The target was the N-terminal domain of a lysozyme inhibitor LprI family protein from a candidate-phylum bacterium, a mostly helical domain. The binder was a 92-residue minibinder.

Target sequence: MSHDGLFGPFKDSDDIDRYWYQVTVKELEGYIEQTNKDLKEAILLGEDTENYKRDIEMWSNELRNLRNFVDDYTRSLERYKFNDSVLLQIQDDWKDYNLSLYADYCRVQSIMLDPSRILGEGRKAVSSEAKSEKIKREEIEKRIRDLLSK

Starting design: MLSRREIVKEILEAGLDFRSMASDFLDEIDEEFEEVSSKGDPKGARKIVKRLYRRVRMIKKAFLGFAPFAAVAAALSDDDDDDDVFFRLFRR

Computed backbone of the complex, before any changes:
């Protein structure tokens, strides 16, 4: 995020989100391109290619999902006037979801900084906690979607 | 035409969909970690972390890229006037 005469403060949070969507799309496109280069190198070196093919498919799917989300979000911003007590009913669940997601992100990031942790004796405890958090997030998501469907 | 409730619903569902995608990414990363760990291969561990770097960066963006949903939740928790909340979140 940048600012000055050309990059001054955004008018509101909607402008910030549109900028972040555009940056995210560009990064996914770059990841697909770089992973294709990695795949070509693996072919030349006679290395296993299946993880690269799977990554390309995954990045492509996420790019498609993100583009669909941005299109729907932009249309919703243009039409809405906000007022609903439903958000108050889900506020704690939403907070708990984000905290669970952040905790797992921090754990993954710590492994990225020290990959030997994948091989350490605490591996199963970390894996069990991660699965528990995923189940928790799925339960929270279901409750929120049920409230939104009323 | 969409009511205010339906508009809020669409925003919340979209934000939840993106976070669900990030949650699935984390689960897939853990599956990759488990595969490398079961083989006990230090070279494999470094290799997979290098490959997964791009996924981890995308998960970080999931927390940063959807500020309006967080702003909506914060505005409601501040107990501001309804008009004030409307102007802060939905200026067009």

The starting design was a bundle of three helices with a loose C-terminal tail. Helix 1 carried most of the interface. Its L16 lay against target W94, I144 and the neighboring E141 and R145, while L26 and F33 continued the greasy stripe along target L101, V108, I111 and I118. Acidic D17 and D24 paired with target R145 and K134. Helix 2 set V49, L52 and V56 near target M112, and its arginines reached target D38 and D55. Helix 3 placed F69 on target W94 and L76 on target L87. A run of seven aspartates, D78 to D84, followed.

Everything below, poses and binding outcomes alike, was estimated by computer from predicted interfaces; none of it has been measured.

### Mutant 1: D78R

D78 sat at the end of helix 3, first in the aspartate run, and had no steady contact with the target. The substitution replaced its negative charge with a positive one. Predicted binding was stronger, and D78R became the working design. R78 made no steady target contact either, so the direct contacts don't explain the gain. The binder did shift: F63 now met target W20, and L64 met target Y21 and T24, while V8, L12 and A14 each lost a contact. One possible reason is that breaking up a crowded stretch of like charges eased strain within the binder.

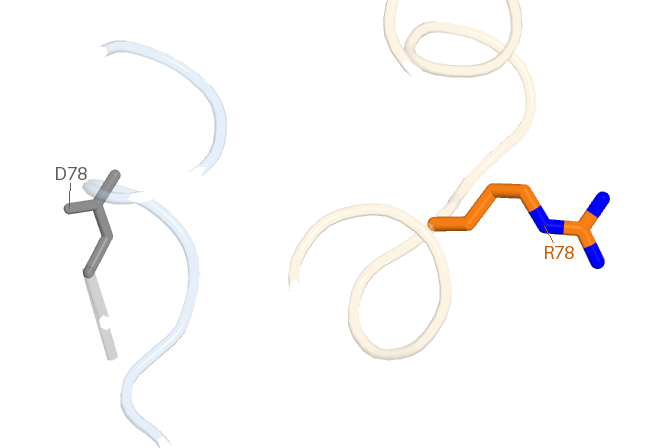
Close-up of D78R, with the old side chain in gray and the new one in orange; the target's residues are blue in these views, but none is close enough to be drawn here. In every panel, a dashed line is a polar contact in that particular model; the text counts only contacts that most of the models share.

### Mutant 2: D24S

D24, midway along helix 1, formed a salt bridge with target K134. Serine is shorter and uncharged. The substitution was computed to be neutral, and the working design stayed as it was. S24 had no steady target contact. Elsewhere, L12 gained target W94 and S37 hydrogen-bonded to target R123, but L26, A45 and E34 each lost a contact. The salt bridge was probably worth little on balance.

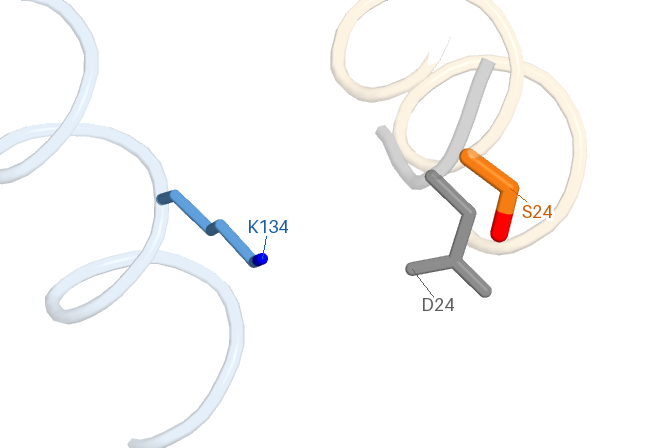
Close-up of D24S beside target K134.

### Mutant 3: R57Y

R57, on helix 2, lay against target M58. Tyrosine exchanged its charge for an aromatic ring. Predicted binding barely moved, so the substitution was not kept. Y57 settled among target L28, Y31 and W59, a suitable setting for an aromatic side chain. In the same model S20 lost its hydrogen bond to target E141 and L26 lost target L101, which may have offset the better local packing.

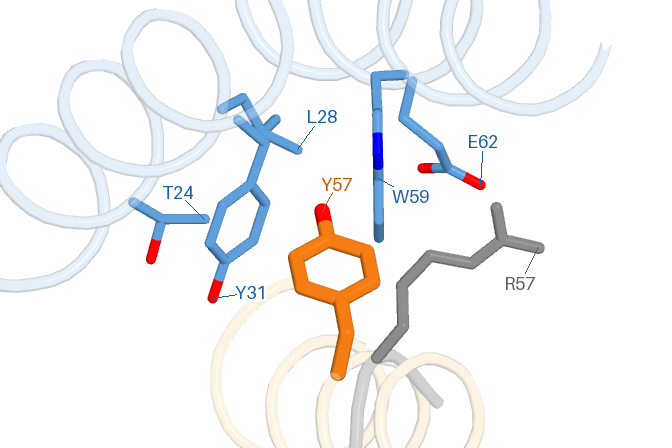
Close-up of R57Y, the old binder laid onto the new pose, with target T24, L28, Y31, W59 and E62.

### Mutant 4: L76I

L76, near the end of helix 3, rested on target Y80 and F82 in the working design. Isoleucine is just as greasy but branches closer to the backbone. The substitution was computed to be unfavorable and was dropped. I76 had no steady target contact, and the binder shifted. R5 gained a salt bridge with target D84, yet F63 and L64 lost their contacts with target W20 and Y21. The change of shape, rather than of polarity, was the likely problem.

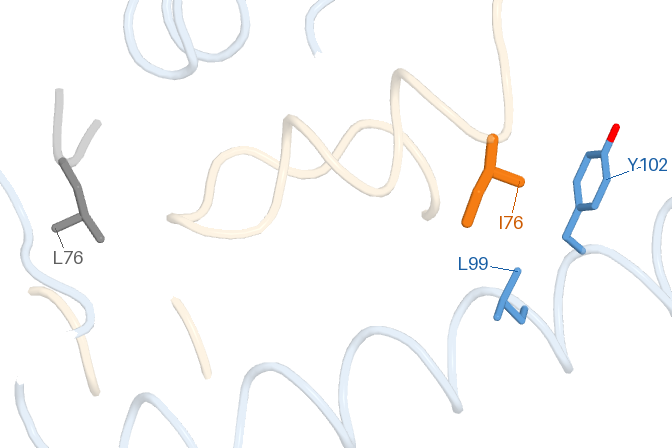
Close-up of L76I, the old binder laid onto the new pose, with target L99 and Y102.

### Mutant 5: L26Y

L26, on helix 1, was buried against target L101, D104, Y105 and V108. Tyrosine brought a bulkier ring and a hydroxyl group. Predicted binding was much weaker, and the working design stood. The model gave no dependable placement for the mutant, so there were no new contacts to read. The larger side chain probably did not fit the space leucine had filled.

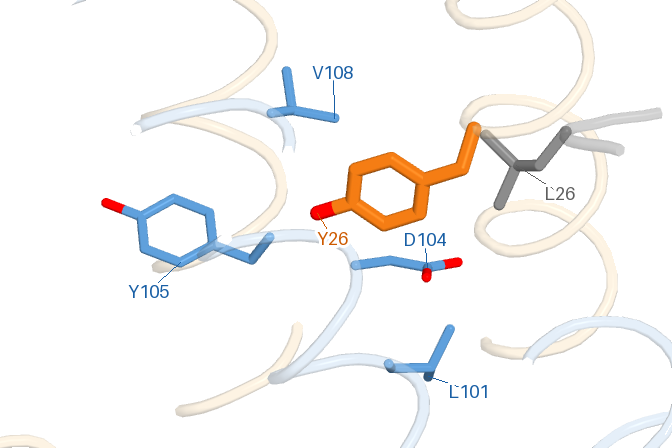
Close-up of L26Y with target L101, D104, Y105 and V108.

### Mutant 6: F69Y

F69, on helix 3, nestled among target F82, I90, Q91 and W94. Tyrosine kept the ring and added one hydroxyl. This small edit was computed to be highly unfavorable, and it was not carried forward. No trustworthy pose came out of the prediction. The likeliest explanation is that the mostly greasy pocket had no good place for the extra polar group.

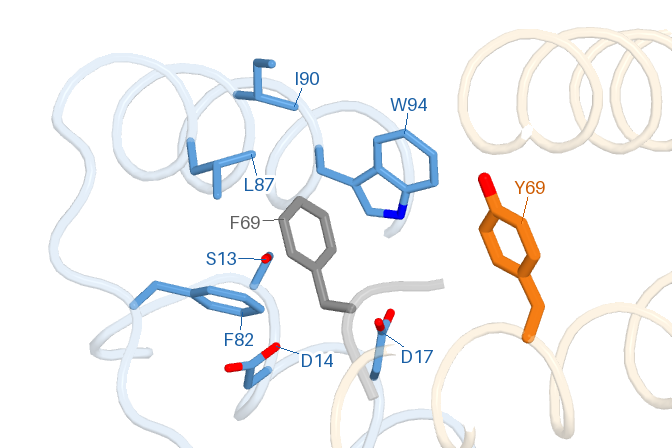
Close-up of F69Y, the variant laid onto the earlier design's pose, with target S13, D14, D17, F82, L87, I90 and W94.

### Mutant 7: L16Y

L16, on helix 1, touched target W94, E141, I144 and R145. The substitution put a large aromatic side chain in place of a compact one. Predicted binding was much weaker, so L16 stayed. Again the mutant could not be placed with any confidence. Tyrosine was probably too big for a spot closely lined by target side chains.

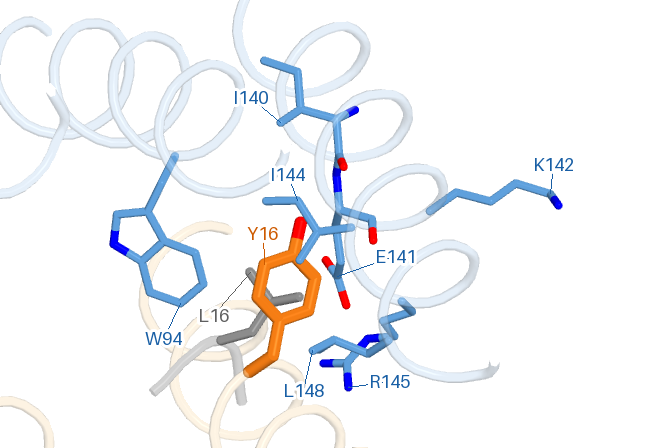
Close-up of L16Y, the variant laid onto the earlier design's pose, with target W94, I140, E141, K142, I144, R145 and L148.

### Mutant 8: R88H

R88, in the C-terminal tail, formed a salt bridge with target D72 but also sat near target R75, which has the same charge. Histidine is shorter and carries less positive charge. The outcome was computed to be much the same, and the substitution was left out. H88 had no steady target contact. D27 gained a salt bridge with target K134 and K60 a hydrogen bond to target Y105, while E34 lost its hydrogen bond to target S127. Losing the attraction to D72 may have been balanced by losing the repulsion from R75.

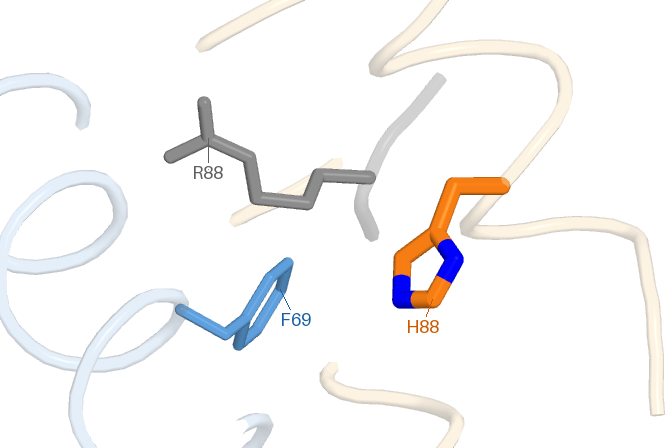
Close-up of R88H, the old binder laid onto the new pose, with target F69.

### Mutant 9: F69M

This substitution returned to F69 and its pocket of target F82, I90, Q91 and W94, now with methionine, which is greasy and flexible but has no ring. Predicted binding was weaker, though not as drastically as with tyrosine. The working design kept F69. M69 held on to target W94 alone, and the binder shifted, with F63 and L64 losing target W20 and Y21. A slim chain likely fills this pocket less well than a flat ring.

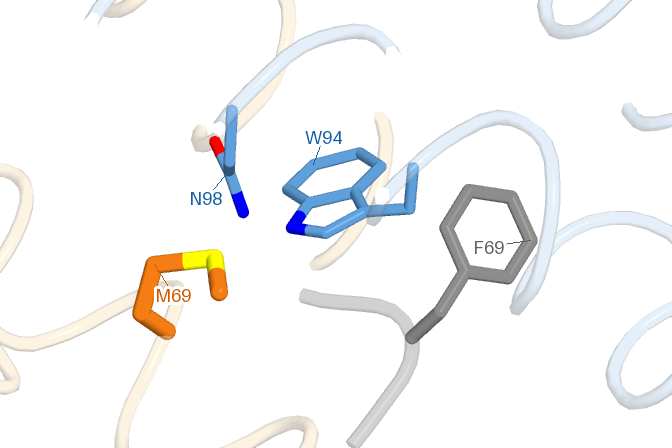
Close-up of F69M, the old binder laid onto the new pose, with target W94 and N98.

### Mutant 10: F69I

Here the same phenylalanine, with the same four target neighbors, gave way to isoleucine, which is greasy, branched and smaller. The substitution was computed to be unfavorable and was not adopted. I69 kept no steady target contact. The pose moved, and although R5 gained a salt bridge with target D84 and L12 reached target W94, F33 lost target V108. Isoleucine was probably too small to span the pocket.

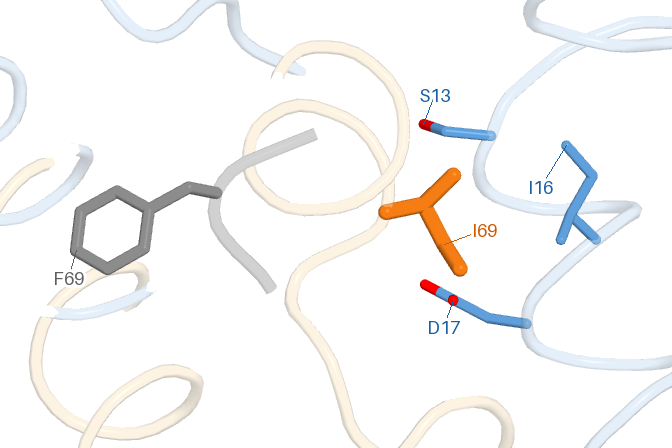
Close-up of F69I, the old binder laid onto the new pose, with target S13, I16 and D17.

### Mutant 11: L64Y

L64, near the end of helix 2, lay on target Y21, T24 and L66. Tyrosine added both size and a hydroxyl. Predicted binding was essentially unchanged, and L64 was retained. Y64 kept all three contacts and added a hydrogen bond to target E62, while A73 lost target Y80. This site evidently had room for a larger, partly polar side chain, but the extra bond brought no net benefit.

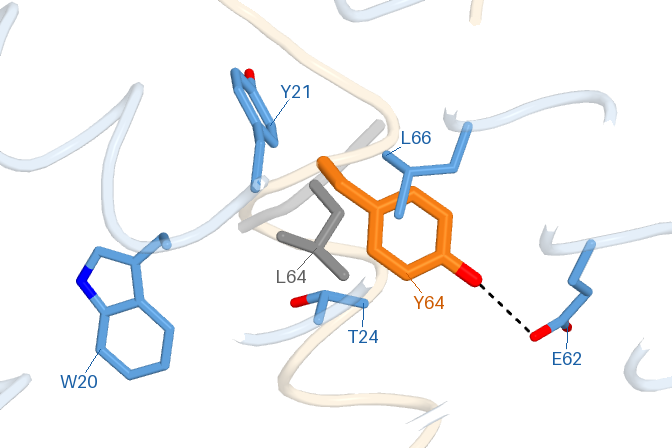
Close-up of L64Y with target W20, Y21, T24, E62 and L66.

### Mutant 12: E31G

E31, on helix 1, had no steady contact with the target. Glycine removed its side chain altogether. The result was computed to be about even, and the working design did not change. G31 touched nothing on the target either, though a small shift cost the hydrogen bond from the backbone of R19 to target Y97. With no contact to lose, the side chain probably mattered little to binding.

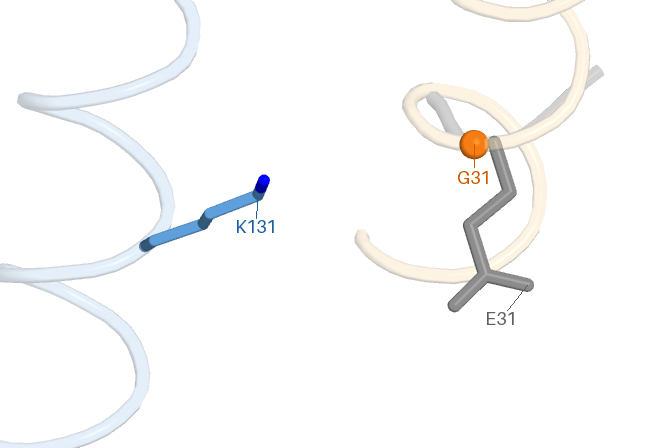
Close-up of E31G with target K131.

### Mutant 13: L12F

L12, toward the start of helix 1, rested on target L148. Phenylalanine stayed greasy but was larger and more rigid. Predicted binding was much weaker, and leucine remained. The mutant had no reliable pose and hence no contacts to compare. Since both residues are hydrophobic, the ring's extra bulk is the likelier culprit.

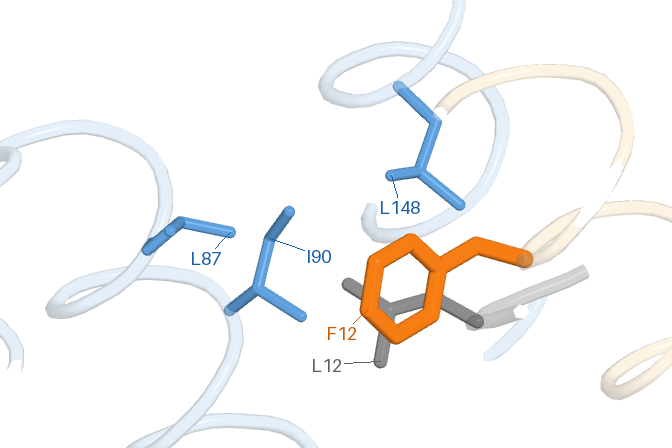
Close-up of L12F, the variant laid onto the earlier design's pose, with target L87, I90 and L148.

### Mutant 14: L16T

At L16, which touched target W94, E141, I144 and R145, threonine offered a smaller side chain with a hydroxyl. The substitution was computed to be highly unfavorable and was rejected. The prediction once more failed to settle on a pose. Threonine probably gave up too much of the greasy surface that leucine had offered W94 and I144.

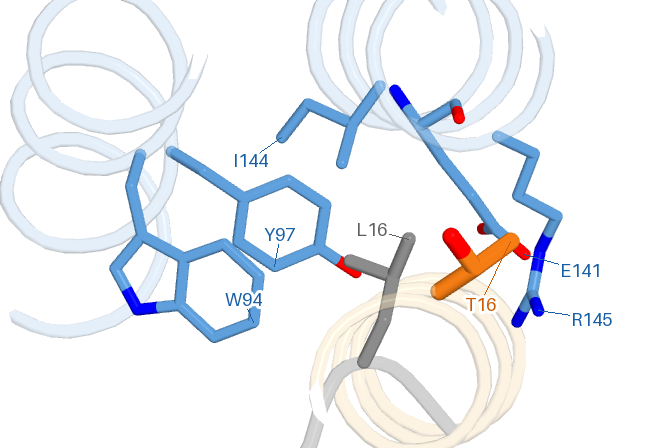
Close-up of L16T, the variant laid onto the earlier design's pose, with target W94, Y97, E141, I144 and R145.

### Mutant 15: S23R

S23, on helix 1, sat against target K134 and R137 and hydrogen-bonded to R137. Arginine is long and positively charged. Predicted binding was much weaker, so serine stayed. No confident placement emerged. A positive side chain facing two positive target residues would be expected to repel them.

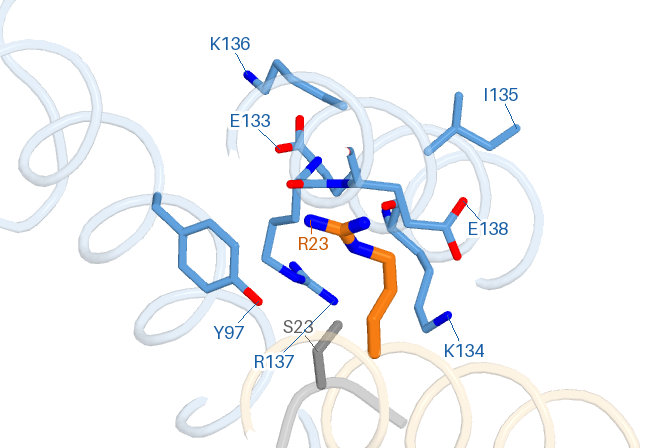
Close-up of S23R, the variant laid onto the earlier design's pose, with target Y97, E133, K134, I135, K136, R137 and E138.

### Mutant 16: A73V

A73, on helix 3, lay against target Y80. Valine was slightly larger and branched. The substitution was computed to be unfavorable and was set aside. V73 lost steady contact with the target as the binder shifted. F63 gained target Y102, but L26 lost target Y105 and E34 lost target S127. The added bulk may have pushed helix 3 out of its close fit.

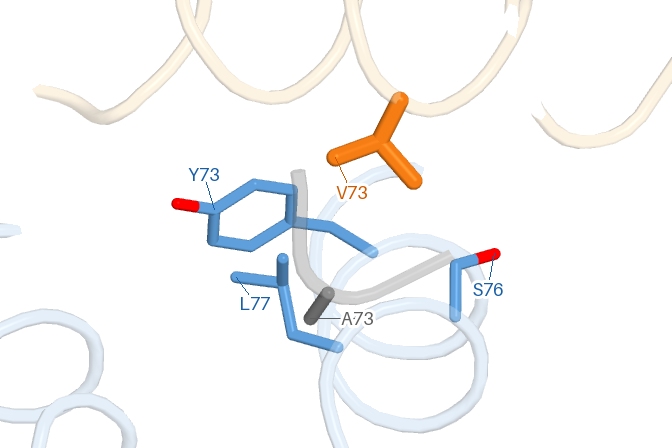
Close-up of A73V, the old binder laid onto the new pose, with target Y73, S76 and L77.

### Mutant 17: P42L

P42, at the start of helix 2, touched target L119. Leucine provided a longer, more flexible greasy side chain. Predicted binding was stronger, and P42L joined D78R in the working design. L42 reached both target L119 and S116. F63 moved from target W20 to Y105, F69 added target Y80, and L64 let go of target Y21 and T24. The likely reason is the broader hydrophobic contact around L119.

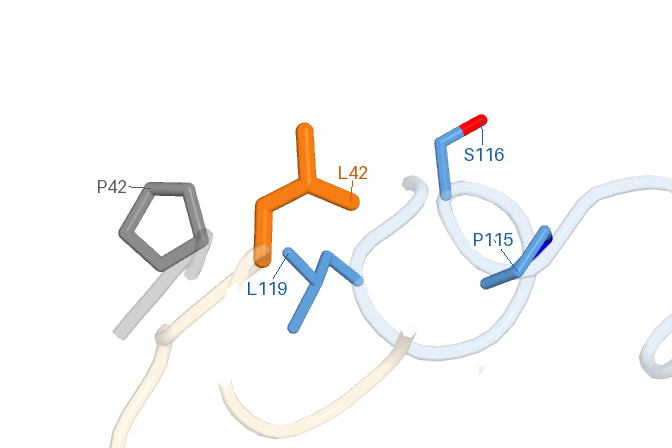
Close-up of P42L with target P115, S116 and L119.

### The best design and what this target wants

The best design overall was D78R + P42L, with predicted binding much stronger than that of the starting design.

Final design: MLSRREIVKEILEAGLDFRSMASDFLDEIDEEFEEVSSKGDLKGARKIVKRLYRRVRMIKKAFLGFAPFAAVAAALSRDDDDDDVFFRLFRR

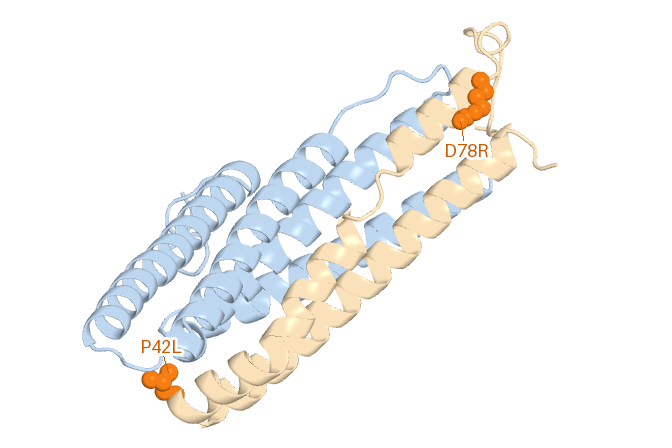
The whole final complex, with the target in pale blue, the binder in pale orange and the side chains that differ from the start as orange spheres.

The predictions favor a greasy stripe along helix 1, made of side chains that fit closely. L12 and L16 meet target W94, I144 and L148, and L26 meets target L101, Y105 and V108. Leucine served best at all three among the residues tried: larger rings were strongly disfavored, and so was the small, polar threonine at position 16.

Helix 3 needs a phenylalanine at position 69, in the pocket formed by target Y80, F82, I90, Q91 and W94. Adding a hydroxyl or replacing the ring with methionine or isoleucine weakened predicted binding. Nearby, leucine at 76 and alanine at 73 were each preferred to the one branched alternative tried. At the start of helix 2, a leucine at position 42 suits target S116 and L119.

Charge matters most beside target K134 and R137, where a small polar serine at position 23 was favored over arginine. An acid at 24 can pair with K134, but serine did about as well there. Positions 31, 57, 64 and 88 each tolerated the one substitution tried. The benefit of arginine at 78 remains unexplained by contacts, so it is a weaker guide than the fit of the buried side chains.